# Recognition of SpoVG by a helical minibinder

The target was septation protein SpoVG from an unclassified Candidatus Omnitrophota bacterium, possibly one domain of it: MDIEVSRMFKFDGDGPVKAMADIIIEGQFAVRGFKVVSGKKGLFVGAPARQGKDGKWYDSACAITDEAKQALTATVLKAYEEDGEN

The starting design was a 93-residue minibinder: GGDDDDEYDEDEKEYIKKFNPVMDLFYQALDLAEELESLKKSGKLTKKTAKRISKRAYSLLKQILNFLQNNPKLYDAFYKPMKKLVQSIIKNQ

Computed backbone of the complex, before any changes:
């Protein structure tokens, strides 16, 4: 499955969210709202979320196979690491 | 499953939850920047359209600042990059 990062916005702060990323799947489906997050085990990719009526945020899109999750994670983290400039 | 629980503690979960509402405002700013670049590339950026884009950029900045004023933990982490983004839209008019 072909995944490309179409847009990335890096944050300068010390918070756990390090960047926002938008992707394109198979050159045909755009998904916004992925996050690069610094967790206890290192960097990982958080799923896009939508706000519910209760004010809480719910995942709106996610990888459903291990292959897709691995491809997504590798692609987004590679883009994050390659762009070290503001 | 379980990645969320394994990868954050409760303070991190609370911090990320507070980030989600401002993410929508970030995306509005990014979309506005992309609109500006598209109009410049096509030669369709007029004084009227530039003024409309500038007004939207200032409105977004005001909304972002109002949200962050009530969430001081987010101020240092996110205000600076948001200000840069919105200022680049305003400057490139």
């Amino acid at each position: 499955m072909d995944i490309e990062v179409s847009r990335m916005f890096k944050f300068d702060g010390d918070g756990p969210v390090k960047a926002m990323a938008d992707i394109i799947i198979e050159g045909q489906f755009a998904v916004r709202g992925f996050k690069v997050v610094s967790g206890k085990k290192g960097l990982f990719v958080g799923a896009p979320a939508r706000q519910g009526k209760d004010g809480k945020w719910y995942d709106s899109a996610c990888a459903i196979t291990d292959e897709a999750k691995q491809a997504l994670t590798a692609t987004v983290l590679k883009a994050y690491e390659e762009d070290g400039e503001n | 499953g379980g990645d969320d629980d394994d990868e954050y503690d409760e303070d991190e979960k609370e911090y990320i939850k507070k980030f989600n509402p401002v993410m929508d405002l970030f995306y509005q700013a990014l979309d506005l920047a992309e609109e500006l670049e598209s109009l410049k590339k096509s030669g369709k950026l007029t004084k009227k359209t530039a003024k409309r884009i500038s007004k939207r950029a200032y409105s977004l900045l005001k909304q972002i600042l109002n949200f962050l004023q009530n969430n001081p933990k987010l101020y240092d982490a996110f205000y600076k990059p948001m200000k840069k983004l919105v200022q680049s839209i305003i400057k490139n008019q």

The site consisted mainly of β-strands and their loops. The binder's second helix lay over target Phe9, Phe11 and Met20, with charged partners at Arg7 and Arg32. Its fourth helix also met the two phenylalanines, and a loop near its N-terminus reached target Lys40 and Phe44.

All structures and outcomes here were computed by a model, and none was tested experimentally. Each round began from the best design so far, called the parent.

## Round 1: Phe26Met and Leu85Val

Binder Phe26 rested on target Phe9 and Met20, while Leu85 had no steady contact. Substituting both left predicted affinity about level, and the parent stayed. Met26 kept both partners and Val85 reached target Phe9, but the separate effects could not be distinguished.

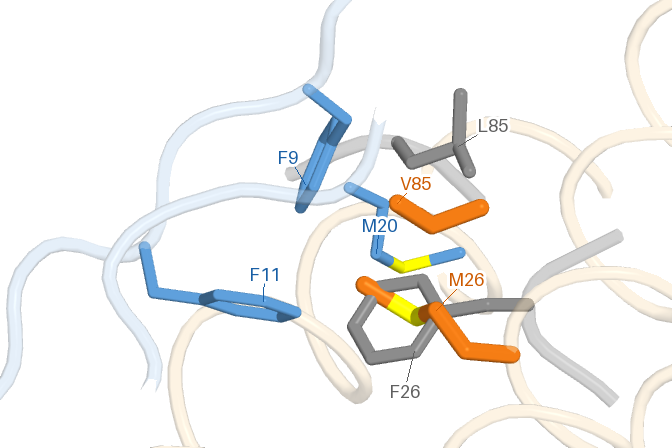
Phe26Met and Leu85Val near target Phe9, Phe11 and Met20, with old side chains gray, new ones orange and target residues blue. Dashes in these pictures mark polar contacts in a single prediction; some don't hold up in repeat predictions, and the text doesn't count them.

## Round 2: Gly2Ser and Ile16Leu

Binder Gly2 had no lasting contact, and Ile16 only grazed target Val17, Lys35 and Val37. Predicted affinity rose sharply, making this the new parent. Leu16 settled against target Lys35, while Ser2 found no partner. Elsewhere, binder Tyr8 gained target Val37 and binder Glu12 gained Pro16. Leucine suits helices better than β-branched isoleucine and may have improved the fit, though neither substitution was tested alone.

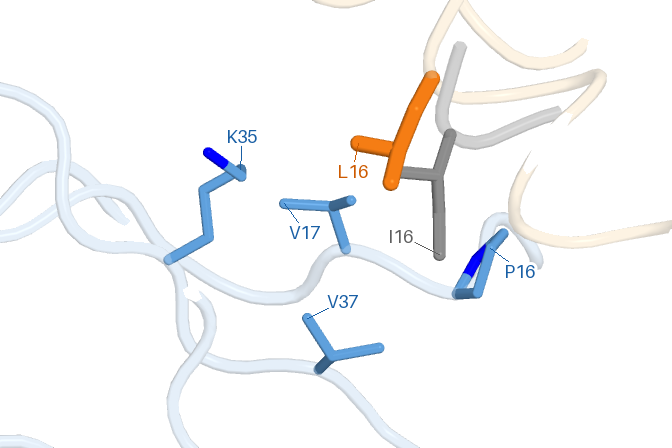
Ile16Leu near target Pro16, Val17, Lys35 and Val37.

## Round 3: Tyr8Arg and Asp9Ser

Binder Tyr8 lay against target Val37 and Phe44, and Asp9 formed a salt bridge with Lys40. Computed binding hardly moved, so the pair was dropped. The pose shifted, with Arg8 retaining Phe44 and Ser9 losing contact. Arginine's long side chain may have partly stood in for the ring, and the salt bridge appeared dispensable here.

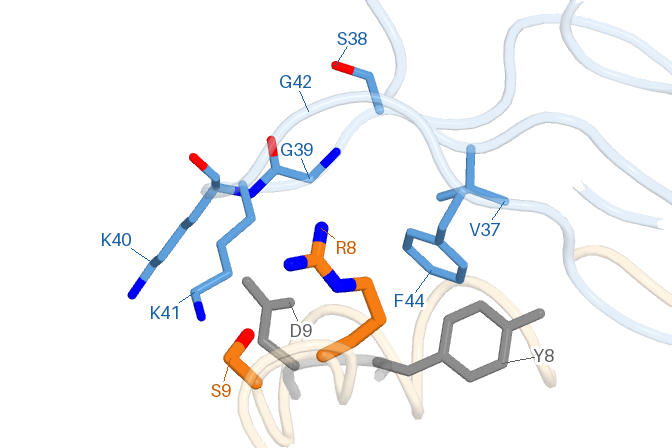
Tyr8Arg and Asp9Ser beside target Val37 through Gly42 and Phe44.

## Round 4: Pro81Ala

Pro81, in the binder's fourth helix, touched target Phe11. With alanine, the design was predicted to bind about as well, and the parent was retained. Ala81 made no steady contact, suggesting that the proline's packing contributed little.

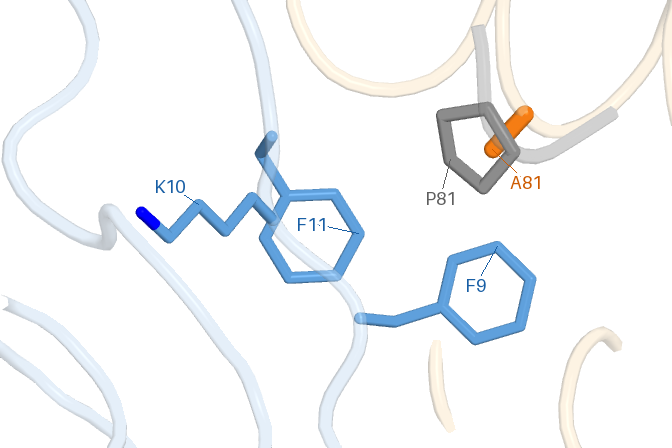
Pro81Ala near target Phe9, Lys10 and Phe11.

## Round 5: Tyr8Asn

This substitution removed the binder ring that covered target Val37 and Phe44. Predicted affinity fell steeply, and the variant was discarded. Asn8 merely brushed target Lys40, and binder Glu7 also lost Phe44. A short polar side chain probably could not cover this nonpolar patch, which even arginine had partly reached.

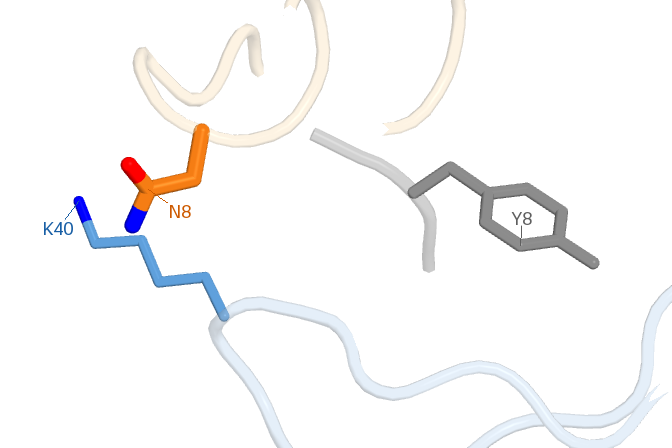
Tyr8Asn near target Lys40, with the old binder laid onto the new pose.

## Round 6: Phe19Glu and Leu30Ala

Binder Phe19 nestled among target Phe11, Val17, Met20 and Lys35, and Leu30 touched Phe9. The variant was far less likely to bind, by the model, and was set aside. It could not be placed reliably on the target. A carboxylate in a largely nonpolar hollow is a plausible cause, but shortening Leu30 may also have mattered.

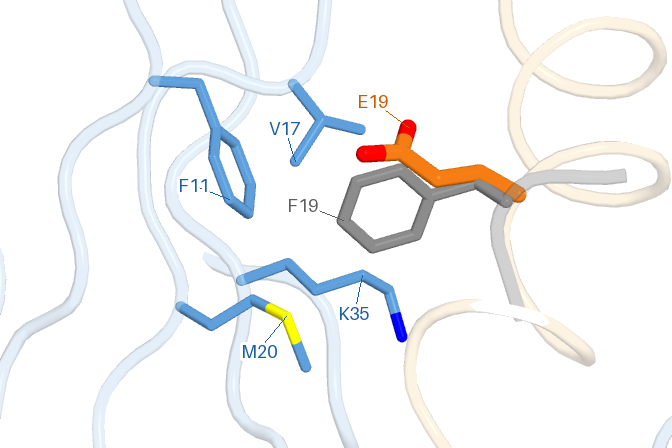
Phe19Glu with target Phe11, Val17, Met20 and Lys35.

## Round 7: Met23Ser and Leu30Trp

Binder Met23 leaned on target Met20, and Leu30 on Phe9. Computed binding went down, leaving the parent in place. Ser23 still touched Met20, while Trp30 spread over target Arg7, Met8 and Phe9. The wider contact did not explain the loss, which might reflect crowding by tryptophan or thinner packing by serine.

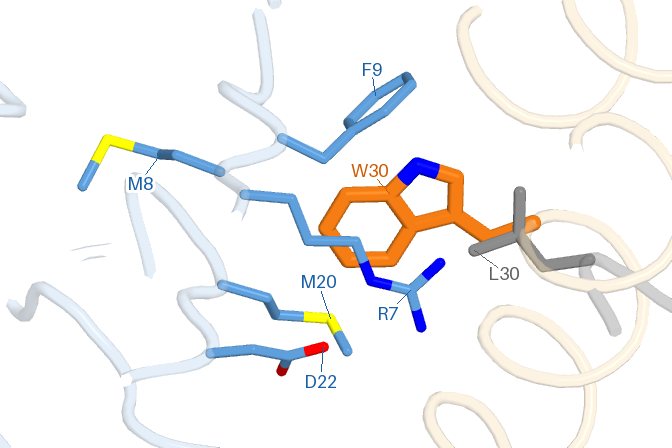
Leu30Trp near target Arg7, Met8, Phe9, Met20 and Asp22.

## Round 8: Glu7Asn and Tyr8Leu

Binder Glu7 and Tyr8 both contacted target Phe44, with Tyr8 also on Val37. The variant was predicted to bind more tightly and became the parent. Leu8 preserved both nonpolar contacts, so a ring was evidently unnecessary. Asn7 kept Phe44 and hydrogen-bonded to the backbone of target Lys40 and Lys41, while binder Asp6 gained a salt bridge to Lys41. Closer pairing with this loop may account for the pair's gain.

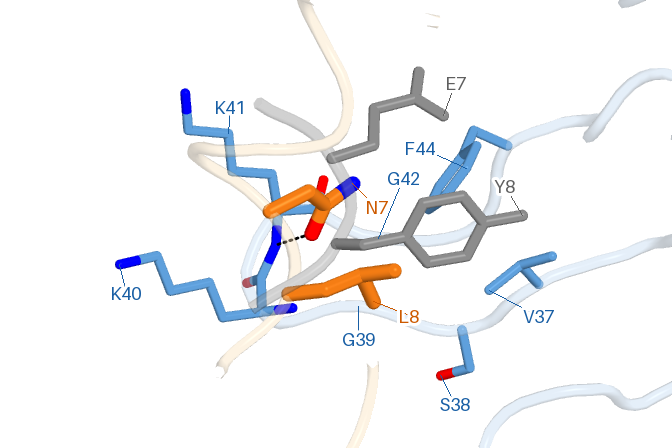
Glu7Asn and Tyr8Leu beside target Val37 through Gly42 and Phe44, with the old binder laid onto the new pose.

## Round 9: Phe26Met

Binder Phe26, still on target Phe9 and Met20, was now substituted alone. Predicted affinity dropped heavily, and phenylalanine stayed. Met26 kept both partners and added target Phe11, although distant contacts lapsed, including the bridge from binder Asp6 to target Lys41. The local contacts did not explain the fall. Given the neutral first round, its cost apparently depended on the rest of the binder.

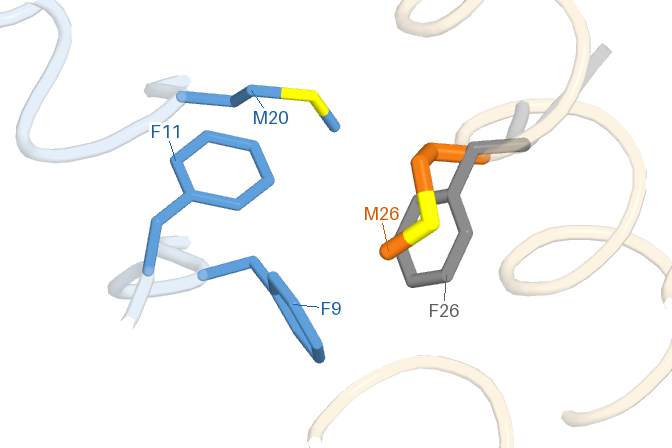
Phe26Met with target Phe9, Phe11 and Met20.

## Round 10: Phe26Met and Tyr27Glu

Beside Phe26 and its partners, target Phe9 and Met20, binder Tyr27 lay across Met20, Asp22, Arg32 and Gly33, hydrogen-bonding to Asp22 and the Gly33 backbone. The double variant was predicted to bind more weakly and was not kept. Glu27 formed salt bridges with target Arg7 and Arg32 but sat close to the like charge of Asp22. Since Phe26Met alone had fared worse still, glutamate could not be blamed for the loss.

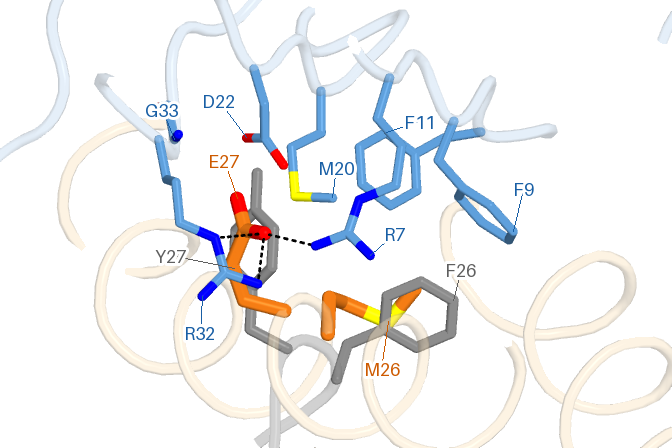
Tyr27Glu and Phe26Met amid target Arg7, Phe9, Phe11, Met20, Asp22, Arg32 and Gly33.

## Round 11: Asp4Tyr

Asp4, in the binder's first helix, touched only target Phe44. Tyrosine raised predicted affinity and was carried forward. Tyr4 contacted target Phe44, Gly46, Ala47, Ala49 and Trp57, and hydrogen-bonded to the backbone of Gly46 and Ala47. Binder Ser2 also reached target Trp57 and Asp59, though some contacts with the Lys40 loop were lost. Tyrosine probably suited this surface by combining a broad ring with a polar tip.

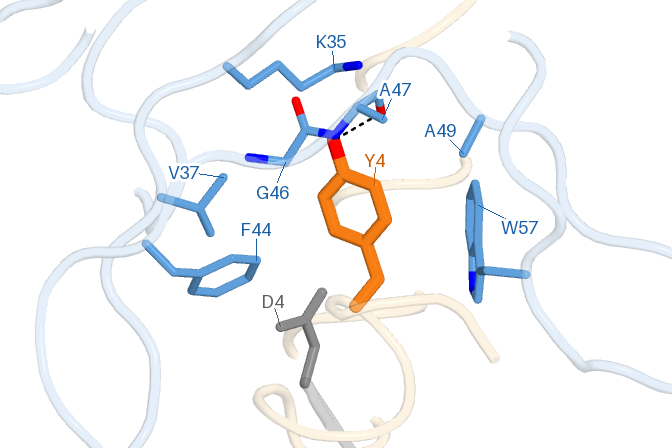
Asp4Tyr with target Lys35, Val37, Phe44, Gly46, Ala47, Ala49 and Trp57, with the old binder laid onto the new pose.

## Round 12: Ser2Gly and Met23Glu

Binder Ser2 touched target Trp57 and hydrogen-bonded to Asp59, while Met23 covered Met20, Gly33 and Lys35. Computed binding was essentially unchanged, and the parent remained. Gly2 scarcely reached Trp57, whereas Glu23 kept Met20 and formed a salt bridge with Lys35. The new ion pair may have offset the lost contacts, or neither change mattered much.

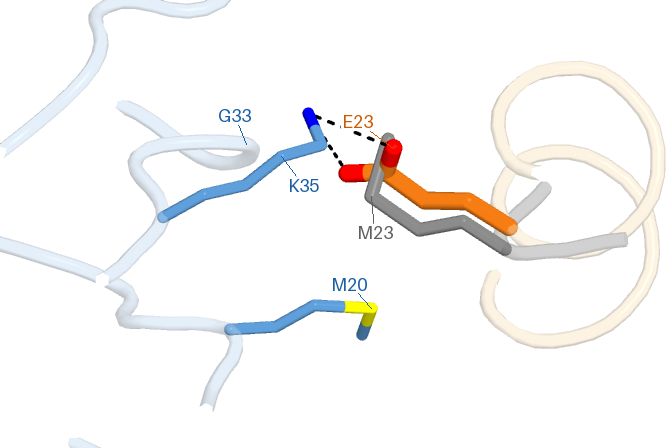
Met23Glu with target Met20, Gly33 and Lys35.

## Round 13: Asp5Glu

Binder Asp5 sat against target Lys56 and Trp57, hydrogen-bonding to the latter's backbone. Lengthening it by one methylene lowered predicted affinity, so aspartate stayed. Glu5 kept the hydrogen bond but left Lys56, and binder Lys17 lost target Trp57. With charge unchanged, the shorter side chain presumably fitted this strand better.

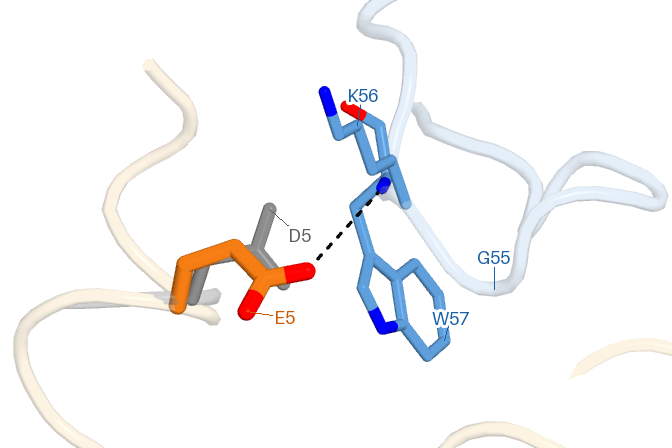
Asp5Glu beside target Gly55, Lys56 and Trp57.

## Round 14: Leu16Phe and Phe19Tyr

Binder Leu16 contacted target Lys35 and Trp57, and Phe19 occupied the hollow of Phe11, Val17, Met20 and Lys35. Computed binding went down sharply, and the pair was rejected. In a shifted pose, Phe16 moved to target Pro16, Val37, Gly39 and Phe44, while Tyr19 touched only Pro16 and Val17. Either added bulk or the new hydroxyl could have displaced the helix.

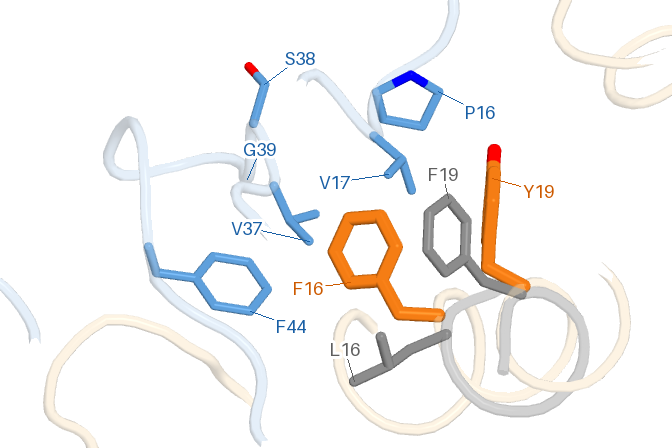
Leu16Phe and Phe19Tyr near target Pro16, Val17, Val37, Ser38, Gly39 and Phe44, with the old binder laid onto the new pose.

## Round 15: Asn7Asp and Ala77Lys

Binder Asn7 shared a backbone hydrogen bond with target Lys40 and touched Phe44, while Ala77 lay on Phe11. By the model, the variant was much less likely to bind, and the parent stood. Asp7 kept both contacts, but Lys77 left Phe11 for target Asp14, Gly15 and the Val17 backbone. Binder Ser2 lost its partners, and Tyr4 its hydrogen bond to target Gly46. Either substitution might have disturbed the fit.

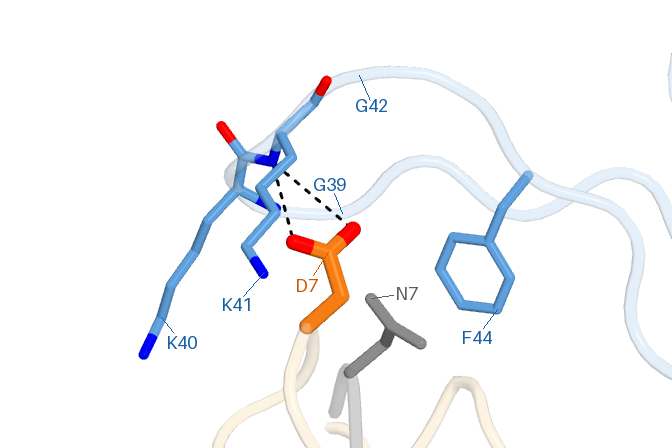
Asn7Asp beside target Gly39 through Gly42 and Phe44.

## Round 16: Asp76Lys and Lys80Arg

Binder Asp76 made only glancing contact with target Asp12, and Lys80 had no steady partner. Predicted affinity rose, and both substitutions were kept. Lys76 lay against target Asp12 and Gly13, while Arg80 formed a salt bridge with Asp12. Together they probably complemented this acidic loop, removing a like charge and bringing positive ones within reach.

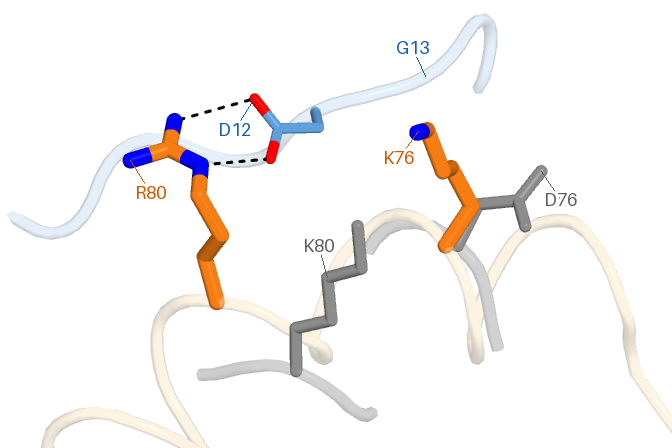
Asp76Lys and Lys80Arg beside target Asp12 and Gly13.

## The resulting design

The best design carried Gly2Ser, Asp4Tyr, Glu7Asn, Tyr8Leu, Ile16Leu, Asp76Lys and Lys80Arg. It was predicted to bind far more tightly than the start, with a confidently modelled interface.

Its sequence was: GSDYDDNLDEDEKEYLKKFNPVMDLFYQALDLAEELESLKKSGKLTKKTAKRISKRAYSLLKQILNFLQNNPKLYKAFYRPMKKLVQSIIKNQ

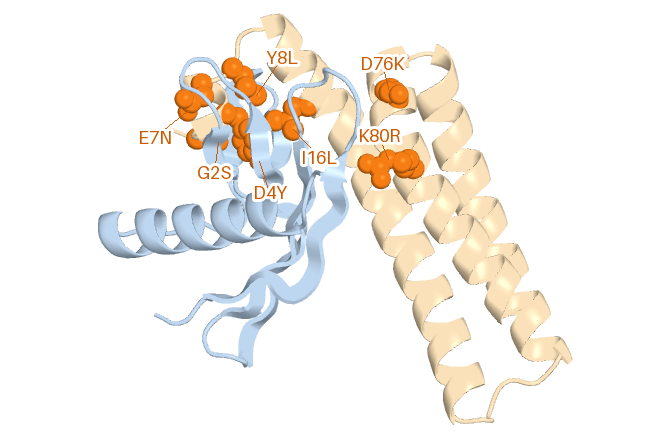
The final complex, with the target pale blue, the binder pale orange and side chains that differ from the start as orange spheres.

## What the target asks of a binder

The predictions favored a nonpolar center, with binder Phe19 and Phe26 covering target Phe9, Phe11 and Met20, and Leu16 against Lys35. At its edge, binder Tyr27 hydrogen-bonded to target Asp22, and Asp31 and Glu34 paired with Arg32 and Arg7, although their individual value was not established.

Near the binder's N-terminus, the model favored tyrosine at position 4 between target Phe44 and Trp57, aspartate over glutamate at 5, and Asn7 with Leu8 beside the Lys40 loop and Val37. On the fourth helix, it preferred Lys76 with Arg80 facing target Asp12. Binder positions 2, 9, 23 and 81 appeared more forgiving.

The clearest changes to avoid were a short polar residue at binder position 8 and methionine alone at 26. Paired substitutions also argued, less directly, against charge or a hydroxyl at 19, extra bulk at 16 or 30, and Asp7 with Lys77. Additional contacts did not by themselves ensure tighter predicted binding.